Client: Which surface of the target does this minibinder cover? The target is the transcription elongation factor GreA from Bacillota, possibly just one domain of it.

Target: MVRVTLSEASFNSLIKHLVKVEEEKKELIEKYFLEPSKERNEFEKLIEDYIKHIEQLVRNAKKTQNLDNRLPFVTIGSEVEVLDLSYQEVFKYRIVNPFQINIKEGDVSFLSPMGKSLLLKKVGDEIEVRAPGGVFFYKVKSIQLLQGEIE

Starting binder: MSRKIKEFFKQHNNILKRLYDILSENDDDDDDEELKEYLFKKIKKNEENKEALEKLDDSDRFDELVEKLMQ

Backbone model:
């Protein structure tokens, strides 16, 4: 099995990220999903799958002194380049926590249709996104964890 | 303590301890000491919060404290 290589900064950020995601999961449930529902079940599965993937990543990772911020799959806090397959145009998205108050152009919540479609995807993956403007097809081109953004 | 609150502390401690174990598997790495301290502080805080909740015998104050800790 090929181990993923992570910079020390990325490894440390992912560890702290897992702790915060687990804390925020309980807060989100208590504030917005207190009652049993289909939406609560879907959220719980999404977050549990996400936590499991990040935990497996850090467990299997080989740390390096290189300053490479690339990630093997899309995480919350990562910057993702995608190719629009219809128009051959590149876009950048940053996956953000729905609690974030400083929303910038290109920010997408990990709970939105676009964010959900990108989360955990790898470079080379193709996705279909249903949005108000229609159905869009993208290919993931790059994934980077920007310094100080994975909270 | 309600079953919901006991399950919260159990789940949170479980992930923190698993992460601590990951760092311990790399025993010779000095860079992990800050992360280990971070995780240890989180574990200790979680245990202190659980202890504070267990000492309450007033359901209204118990509910108020739980709400603060779960935010």
């Amino acid at each position: 099995m090929v181990r993923v290589t992570l910079s020390e900064a990325s490894f440390n950020s992912l560890i702290k990220h897992l702790v915060k995601v687990e804390e925020e999961k309980k807060e989100l449930i208590e504030k917005y999903f207190l009652e049993p529902s289909k939406e609560r079940n879907e959220f719980e599965k999404l977050i549990e799958d996400y936590i499991k993937h990040i935990e497996q990543l850090v467990r299997n990772a080989k740390k390096t002194q290189n300053l490479d911020n690339r990630l093997p799959f899309v995480t919350i806090g990562s910057e993702v380049e995608v190719l629009d397959l219809s128009y051959q145009e590149v876009f950048k998205y940053r996956i953000v926590n729905p609690f974030q108050i400083n929303i910038k152009e290109g920010d997408v919540s990990f709970l939105s249709p676009m964010g959900k479609s990108l989360l955990l995807k790898k470079v080379g993956d193709e996705i279909e996104v249903r949005a108000p403007g229609g159905v869009f097809f993208y290919k993931v081109k790059s994934i980077q964890l920007l310094q100080g953004e994975i909270e | 303590m309600s079953r919901k609150i006991k399950e919260f502390f159990k789940q949170h401690n479980n992930i923190l301890k698993r992460l601590y174990d990951i760092l311990s598997e790399n025993d010779d790495d000095d860079d992990d000491e800050e992360l280990k301290e971070y995780l240890f502080k989180k574990i200790k805080k979680n245990e202190e919060n659980k202890e504070a909740l267990e000492k309450l015998d007033d359901s209204d104050r118990f509910d108020e404290l739980v709400e603060k800790l779960m935010q």

Consultant: Mostly a helical face, where the target's hydrophobic F11, I15, L18 and V19 lie among charged residues such as E8, E22, E23, E55, R59 and K63. The binder rests its first and second helices against it. Every structure and binding effect here is inferred by computation, not measured. Each candidate is compared with the reference, the best design so far.

Client: Does the Q11N+Y38E+K42H candidate retain less affinity than the starting binder?

Consultant: Yes, far less is predicted, and it has no reliable pose. Binder Y38 lay against target K16 and V19, while binder K42 touched V19 and formed a salt bridge with E23. Glutamate puts a charge beside that valine, and histidine is shorter than lysine and mostly neutral, so either could plausibly hurt. Binder Q11 only grazed the target.

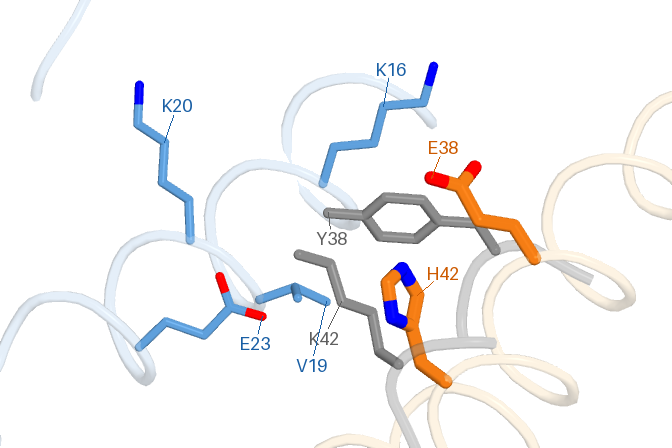
K42H and Y38E near target K16, V19 and E23, with old side chains gray, new ones orange and target residues blue. Throughout, dashed lines are the polar contacts of just the one model drawn; the text goes by what most predictions agree on, which may be fewer bonds.

Client: Is L23V+N26K+Y38F predicted to bind more strongly?

Consultant: Yes, it appears to, and it becomes the reference. Binder N26 had no stable contact, but lysine there lies along target F11 and K63 and hydrogen bonds to the backbone of R59 and A61. Binder V23 keeps target F11 and adds I15, binder I22 also reaches F11, and F38 keeps the tyrosine's contacts. Fuller coverage around F11 is a plausible reason, though no single mutation can take the credit.

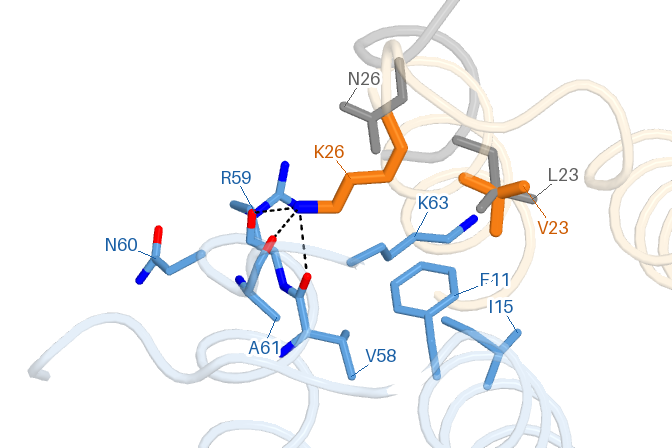
N26K and L23V beside target F11, I15, R59, A61 and K63.

Client: Tell me plainly whether F9Y+R18Y+D31K helps or harms binding.

Consultant: Neither, really, in the prediction, so the reference stays. Binder D31K turns a like-charge approach to target E8 into a salt bridge, while R18Y trades a salt bridge with target E55 for a hydrogen bond and rests against R59. Binder Y9 has no lasting contact, and packing slips between binder F8 and target K26 and between binder I22 and target F11. Gains and losses may cancel.

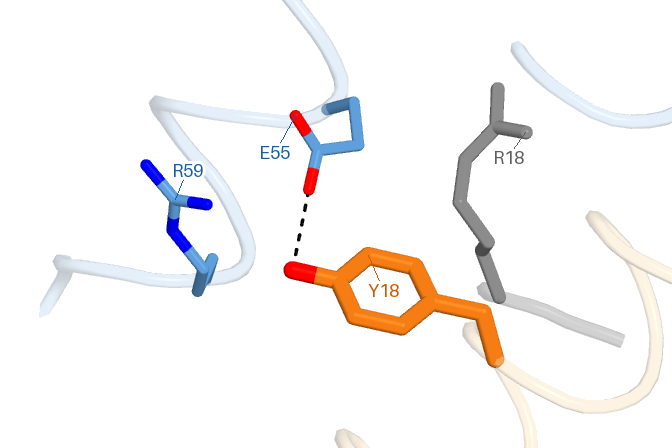
R18Y beside target E55 and R59.

Client: Does Q11R+L16A+R18N retain less affinity than the reference?

Consultant: No, it is predicted to retain about the same, and the reference holds. Binder R11 pairs with target E48 but approaches the positive K25. Alanine at binder position 16 gives up the leucine's contact with target V19. Binder N18 hydrogen bonds to target E55, losing both the salt bridge and the like-charge approach to R59. Neither L16 nor R18 seems indispensable in this combination.

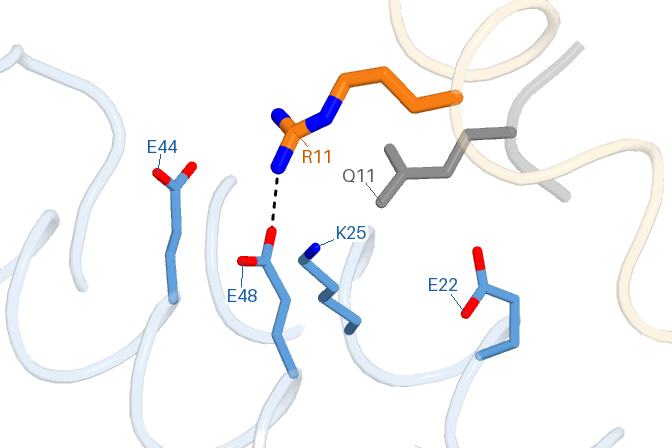
Q11R among target E22, K25, E44 and E48.

Client: Is E25Q+K26I expected to bind more strongly?

Consultant: No, it appears comparable and is not carried forward. Binder E25 only brushed target R59, and glutamine has no steady partner. Binder I26 cannot make the lysine's hydrogen bonds to the target backbone, yet it packs against F11, R59 and K63. That suggests nonpolar contact can serve here about as well.

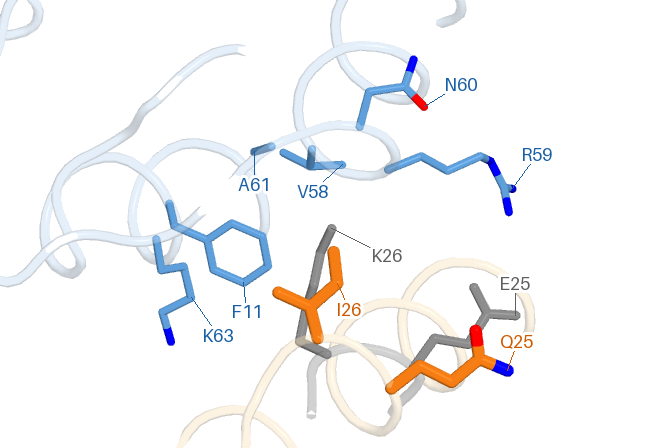
K26I and E25Q near target F11, R59, A61 and K63.

Client: Does F9L+R18E+K26P help or harm?

Consultant: It harms predicted binding, so the reference stands. Binder P26 loses the lysine's packing and hydrogen bonds, and binder I22 lets go of target V58, while binder V23 and L35 leave F11. Binder M1 picks up target F33. Proline lacks a backbone NH and may distort the helix here. Binder E18 pairs with target R59 but sits near the like-charged E55, and L9 remains marginal. I suspect the proline, but it is not isolated.

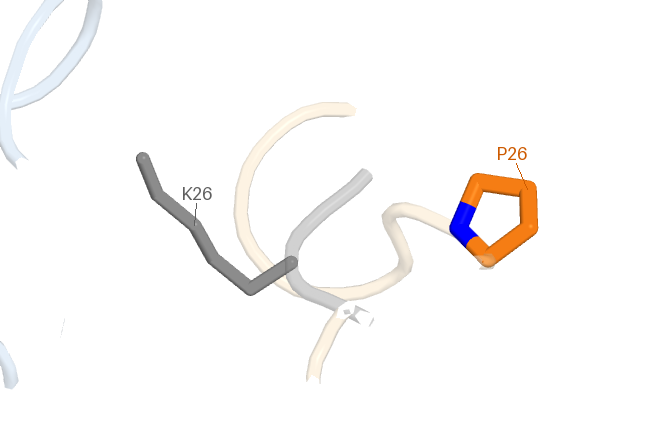
K26P, with the old binder laid onto the new pose and no target residue close enough to draw.

Client: Does D32L retain less affinity than the reference?

Consultant: No, it is predicted to hold more, and it becomes the new reference. Binder D32 formed a salt bridge with target K63 but sat close to the negative E8. Leucine removes that repulsion and packs against F11 and K63, while the neighbouring binder D31 takes up a salt bridge with K63. As a lone mutation it earns the credit, probably for covering an aromatic ring while the target lysine keeps an acidic partner.

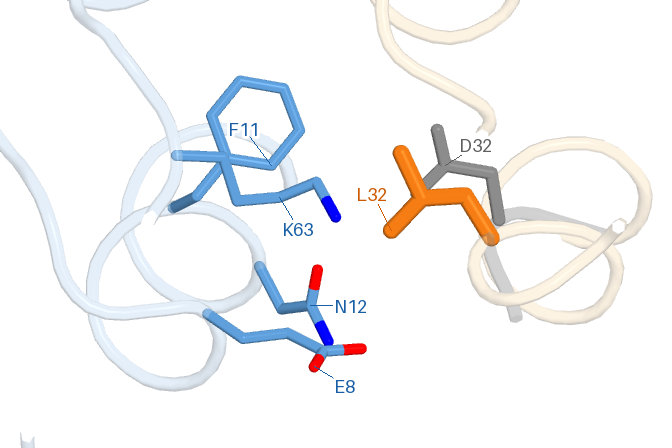
D32L among target E8, F11, N12 and K63.

Client: Is H12R+A52L predicted to bind more strongly?

Consultant: Yes, it appears stronger, and both mutations enter the reference. Binder H12 simply rested on target E22 and E23. Arginine, longer and positively charged, forms a salt bridge with E22 and a hydrogen bond to its backbone, while still touching E23. Binder I22 also regains target F11. Binder position 52 has no steady contact before or after, so arginine is the likelier cause, though the leucine could act through the binder's fold.

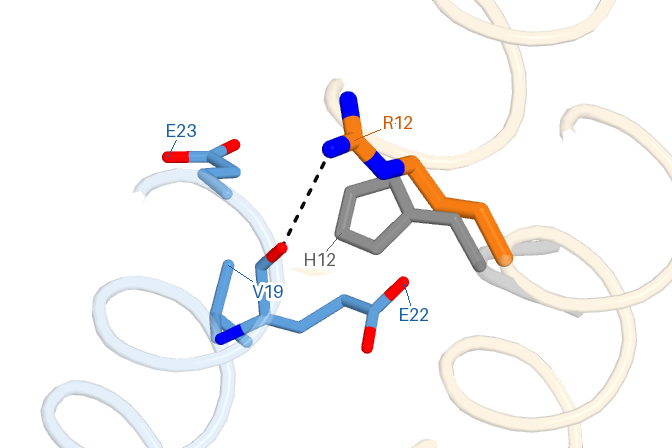
H12R beside target V19, E22 and E23.

Client: Plainly, does E7R help or harm?

Consultant: Neither, by the prediction, and it is not kept. Binder position 7 has no stable target partner with either charge. Binder I22 loses its contact with target F11, at no apparent cost.

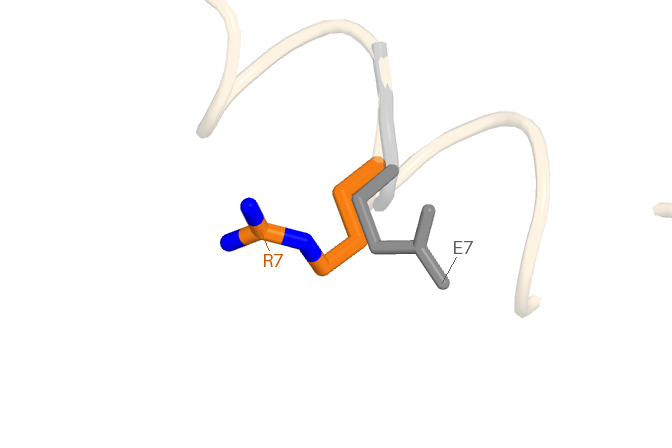
E7R, with no target residue near enough to show.

Client: Does M1S retain less affinity than the reference?

Consultant: Yes, it is predicted to retain less, so the methionine stays. Neither side chain at the binder's first position steadily touches the target, and the only difference is added packing of binder R12 on target E22. The contacts don't explain this loss.

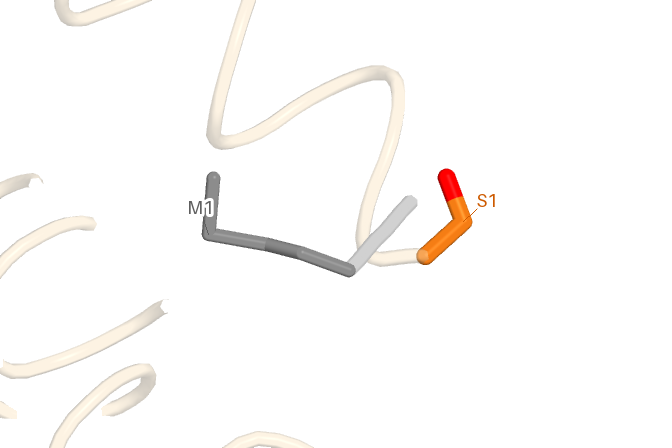
M1S, with the old binder overlaid on the new pose and no target residue within drawing range.

Client: Is E51K predicted to bind more strongly?

Consultant: No, it appears comparable, leaving the reference unchanged. Position 51, in the binder's second helix, does not engage the target as glutamate or lysine, so the reversed charge presumably has little to act on.

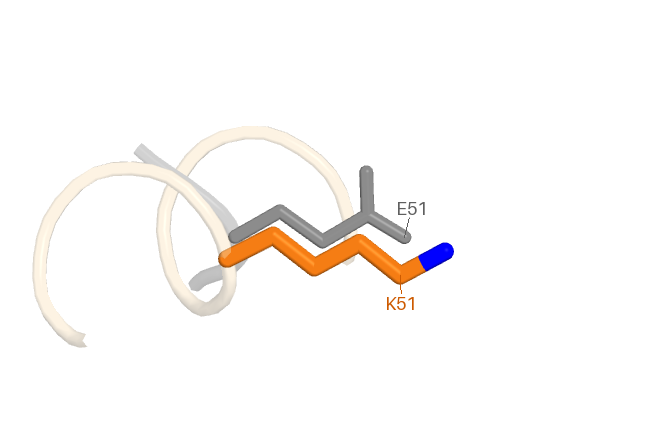
E51K, with no target residue close enough to appear.

Client: Tell me whether M1S+D57Q helps or harms.

Consultant: It harms, according to the prediction, and is set aside. Both positions lie in binder loops with no steady target contact, although binder R12 loses its salt bridge with target E22. How they would cause that is unclear. Since M1S fares worse alone too, D57Q need not be responsible.

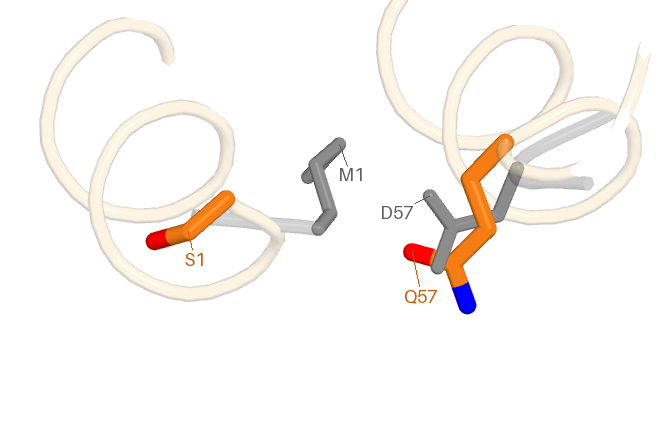
M1S and D57Q, with the old binder laid onto the new pose and no target residue nearby to draw.

Client: Does I22L+K26R+L35F retain less affinity than the reference?

Consultant: Yes, much less is predicted, with no dependable pose, so the reference remains. All three original binder residues touch target F11. I22 also meets target V58 and R59, K26 bonds to the target backbone, and L35 spans N12, I15 and K16. Each substitution looks conservative, but a different branching pattern and two bulkier side chains may crowd this shared patch. Their effects cannot be separated.

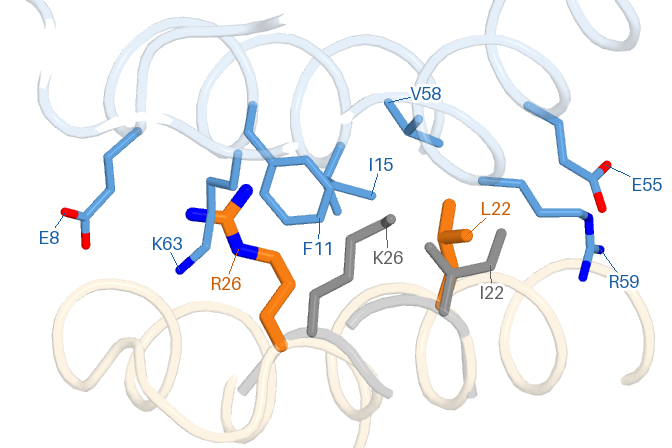
K26R and I22L, with the variant laid onto the earlier design's pose, near target F11, V58, R59 and K63.

Client: Is L16P+R18L+F38V predicted to bind more strongly?

Consultant: No, it appears far weaker and is dropped, with no trustworthy placement on the target. Binder L16 and F38 both covered target V19, and binder R18 paired with target E55. The earlier candidate with A16 and N18 held level, so losing those two side chains is probably not the whole story. Proline in mid-helix and a much smaller residue at 38 are reasonable suspects, as is a leucine unable to hydrogen bond with E55.

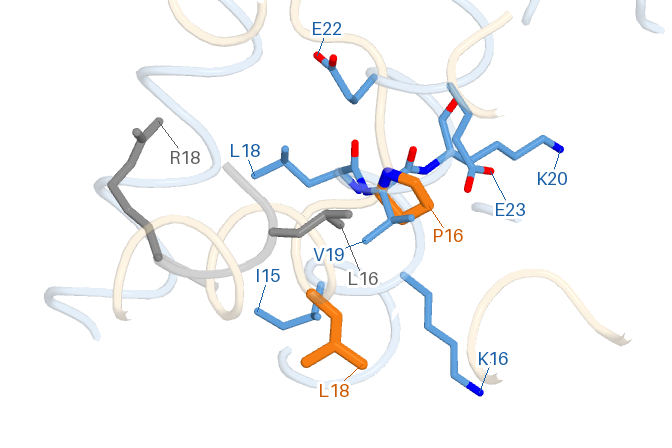
R18L and L16P, with the variant overlaid on the earlier design's pose, near target I15, L18, V19 and E22.

Client: Does Y20F help or harm binding?

Consultant: The prediction is that it harms, so tyrosine is retained. Binder position 20 has no steady target contact either way, yet binder R12 loses its salt bridge and backbone hydrogen bond with target E22. The missing hydroxyl might alter how the helix sits, but the contacts reveal no direct link.

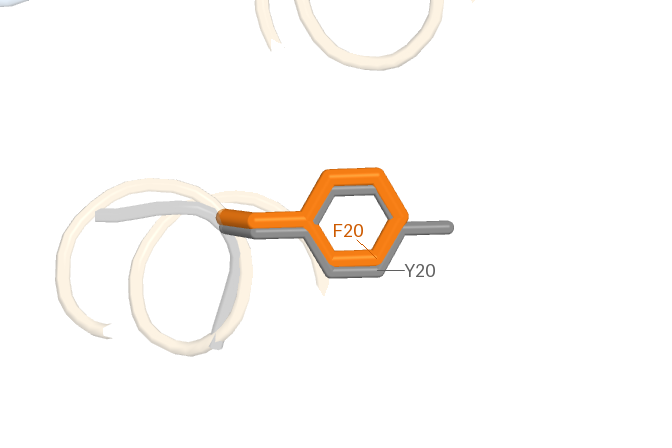
Y20F, with no target residue close enough to be shown.

Client: Does I22V retain less affinity than the reference?

Consultant: No, about the same is expected, and isoleucine stays. Valine at binder position 22 is one carbon smaller but branches at the same point, and it still packs against target F11, V58 and R59.

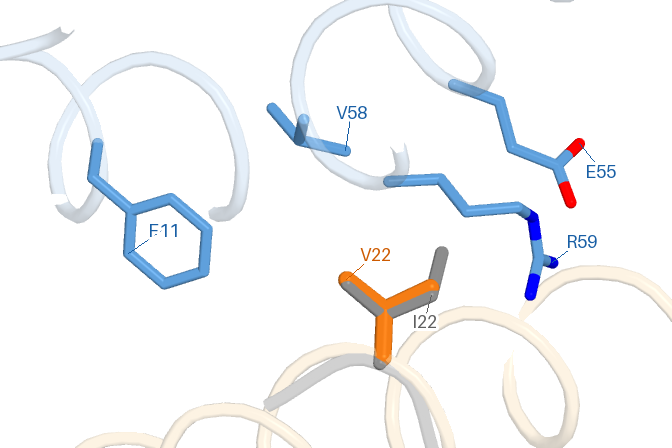
I22V beside target F11, E55, V58 and R59.

Client: Which design comes out best overall?

Consultant: The one carrying H12R+L23V+N26K+D32L+Y38F+A52L. It is predicted to bind far better than the starting binder, with a confidently modelled interface.

Final binder: MSRKIKEFFKQRNNILKRLYDIVSEKDDDDDLEELKEFLFKKIKKNEENKELLEKLDDSDRFDELVEKLMQ

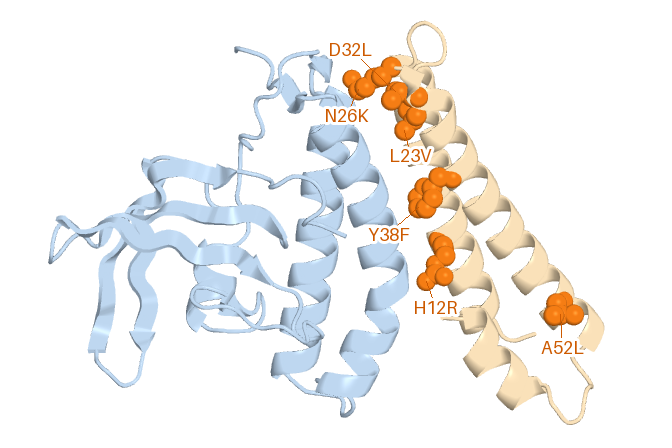
The whole final complex, with the target pale blue, the binder pale orange and side chains that differ from the start as orange spheres.

Client: What does this target want from a binder?

Consultant: The predictions favor a close hydrophobic fit around target F11 and I15. On the binder, that means isoleucine or valine at 22, valine at 23, leucine at 32 and 35, and lysine or isoleucine at 26, with L39 adding to the cover on I15. Binder L19 and I15 continue the packing over target L18 and E22, while an aromatic residue at 38 joins L16 over target V19.

Around that patch, they favor complementary charges: binder R12 for target E22, K42 for E23 and D31 for K63. Binder position 18 appears to accept several side chains that can pair with or hydrogen bond to target E55.

They disfavor aspartate at binder position 32 and, less certainly because these came in combinations, proline in the first helix, extra bulk around target F11, and a small or acidic residue at binder position 38. They also favor keeping binder M1 and Y20, although neither steadily touches the target.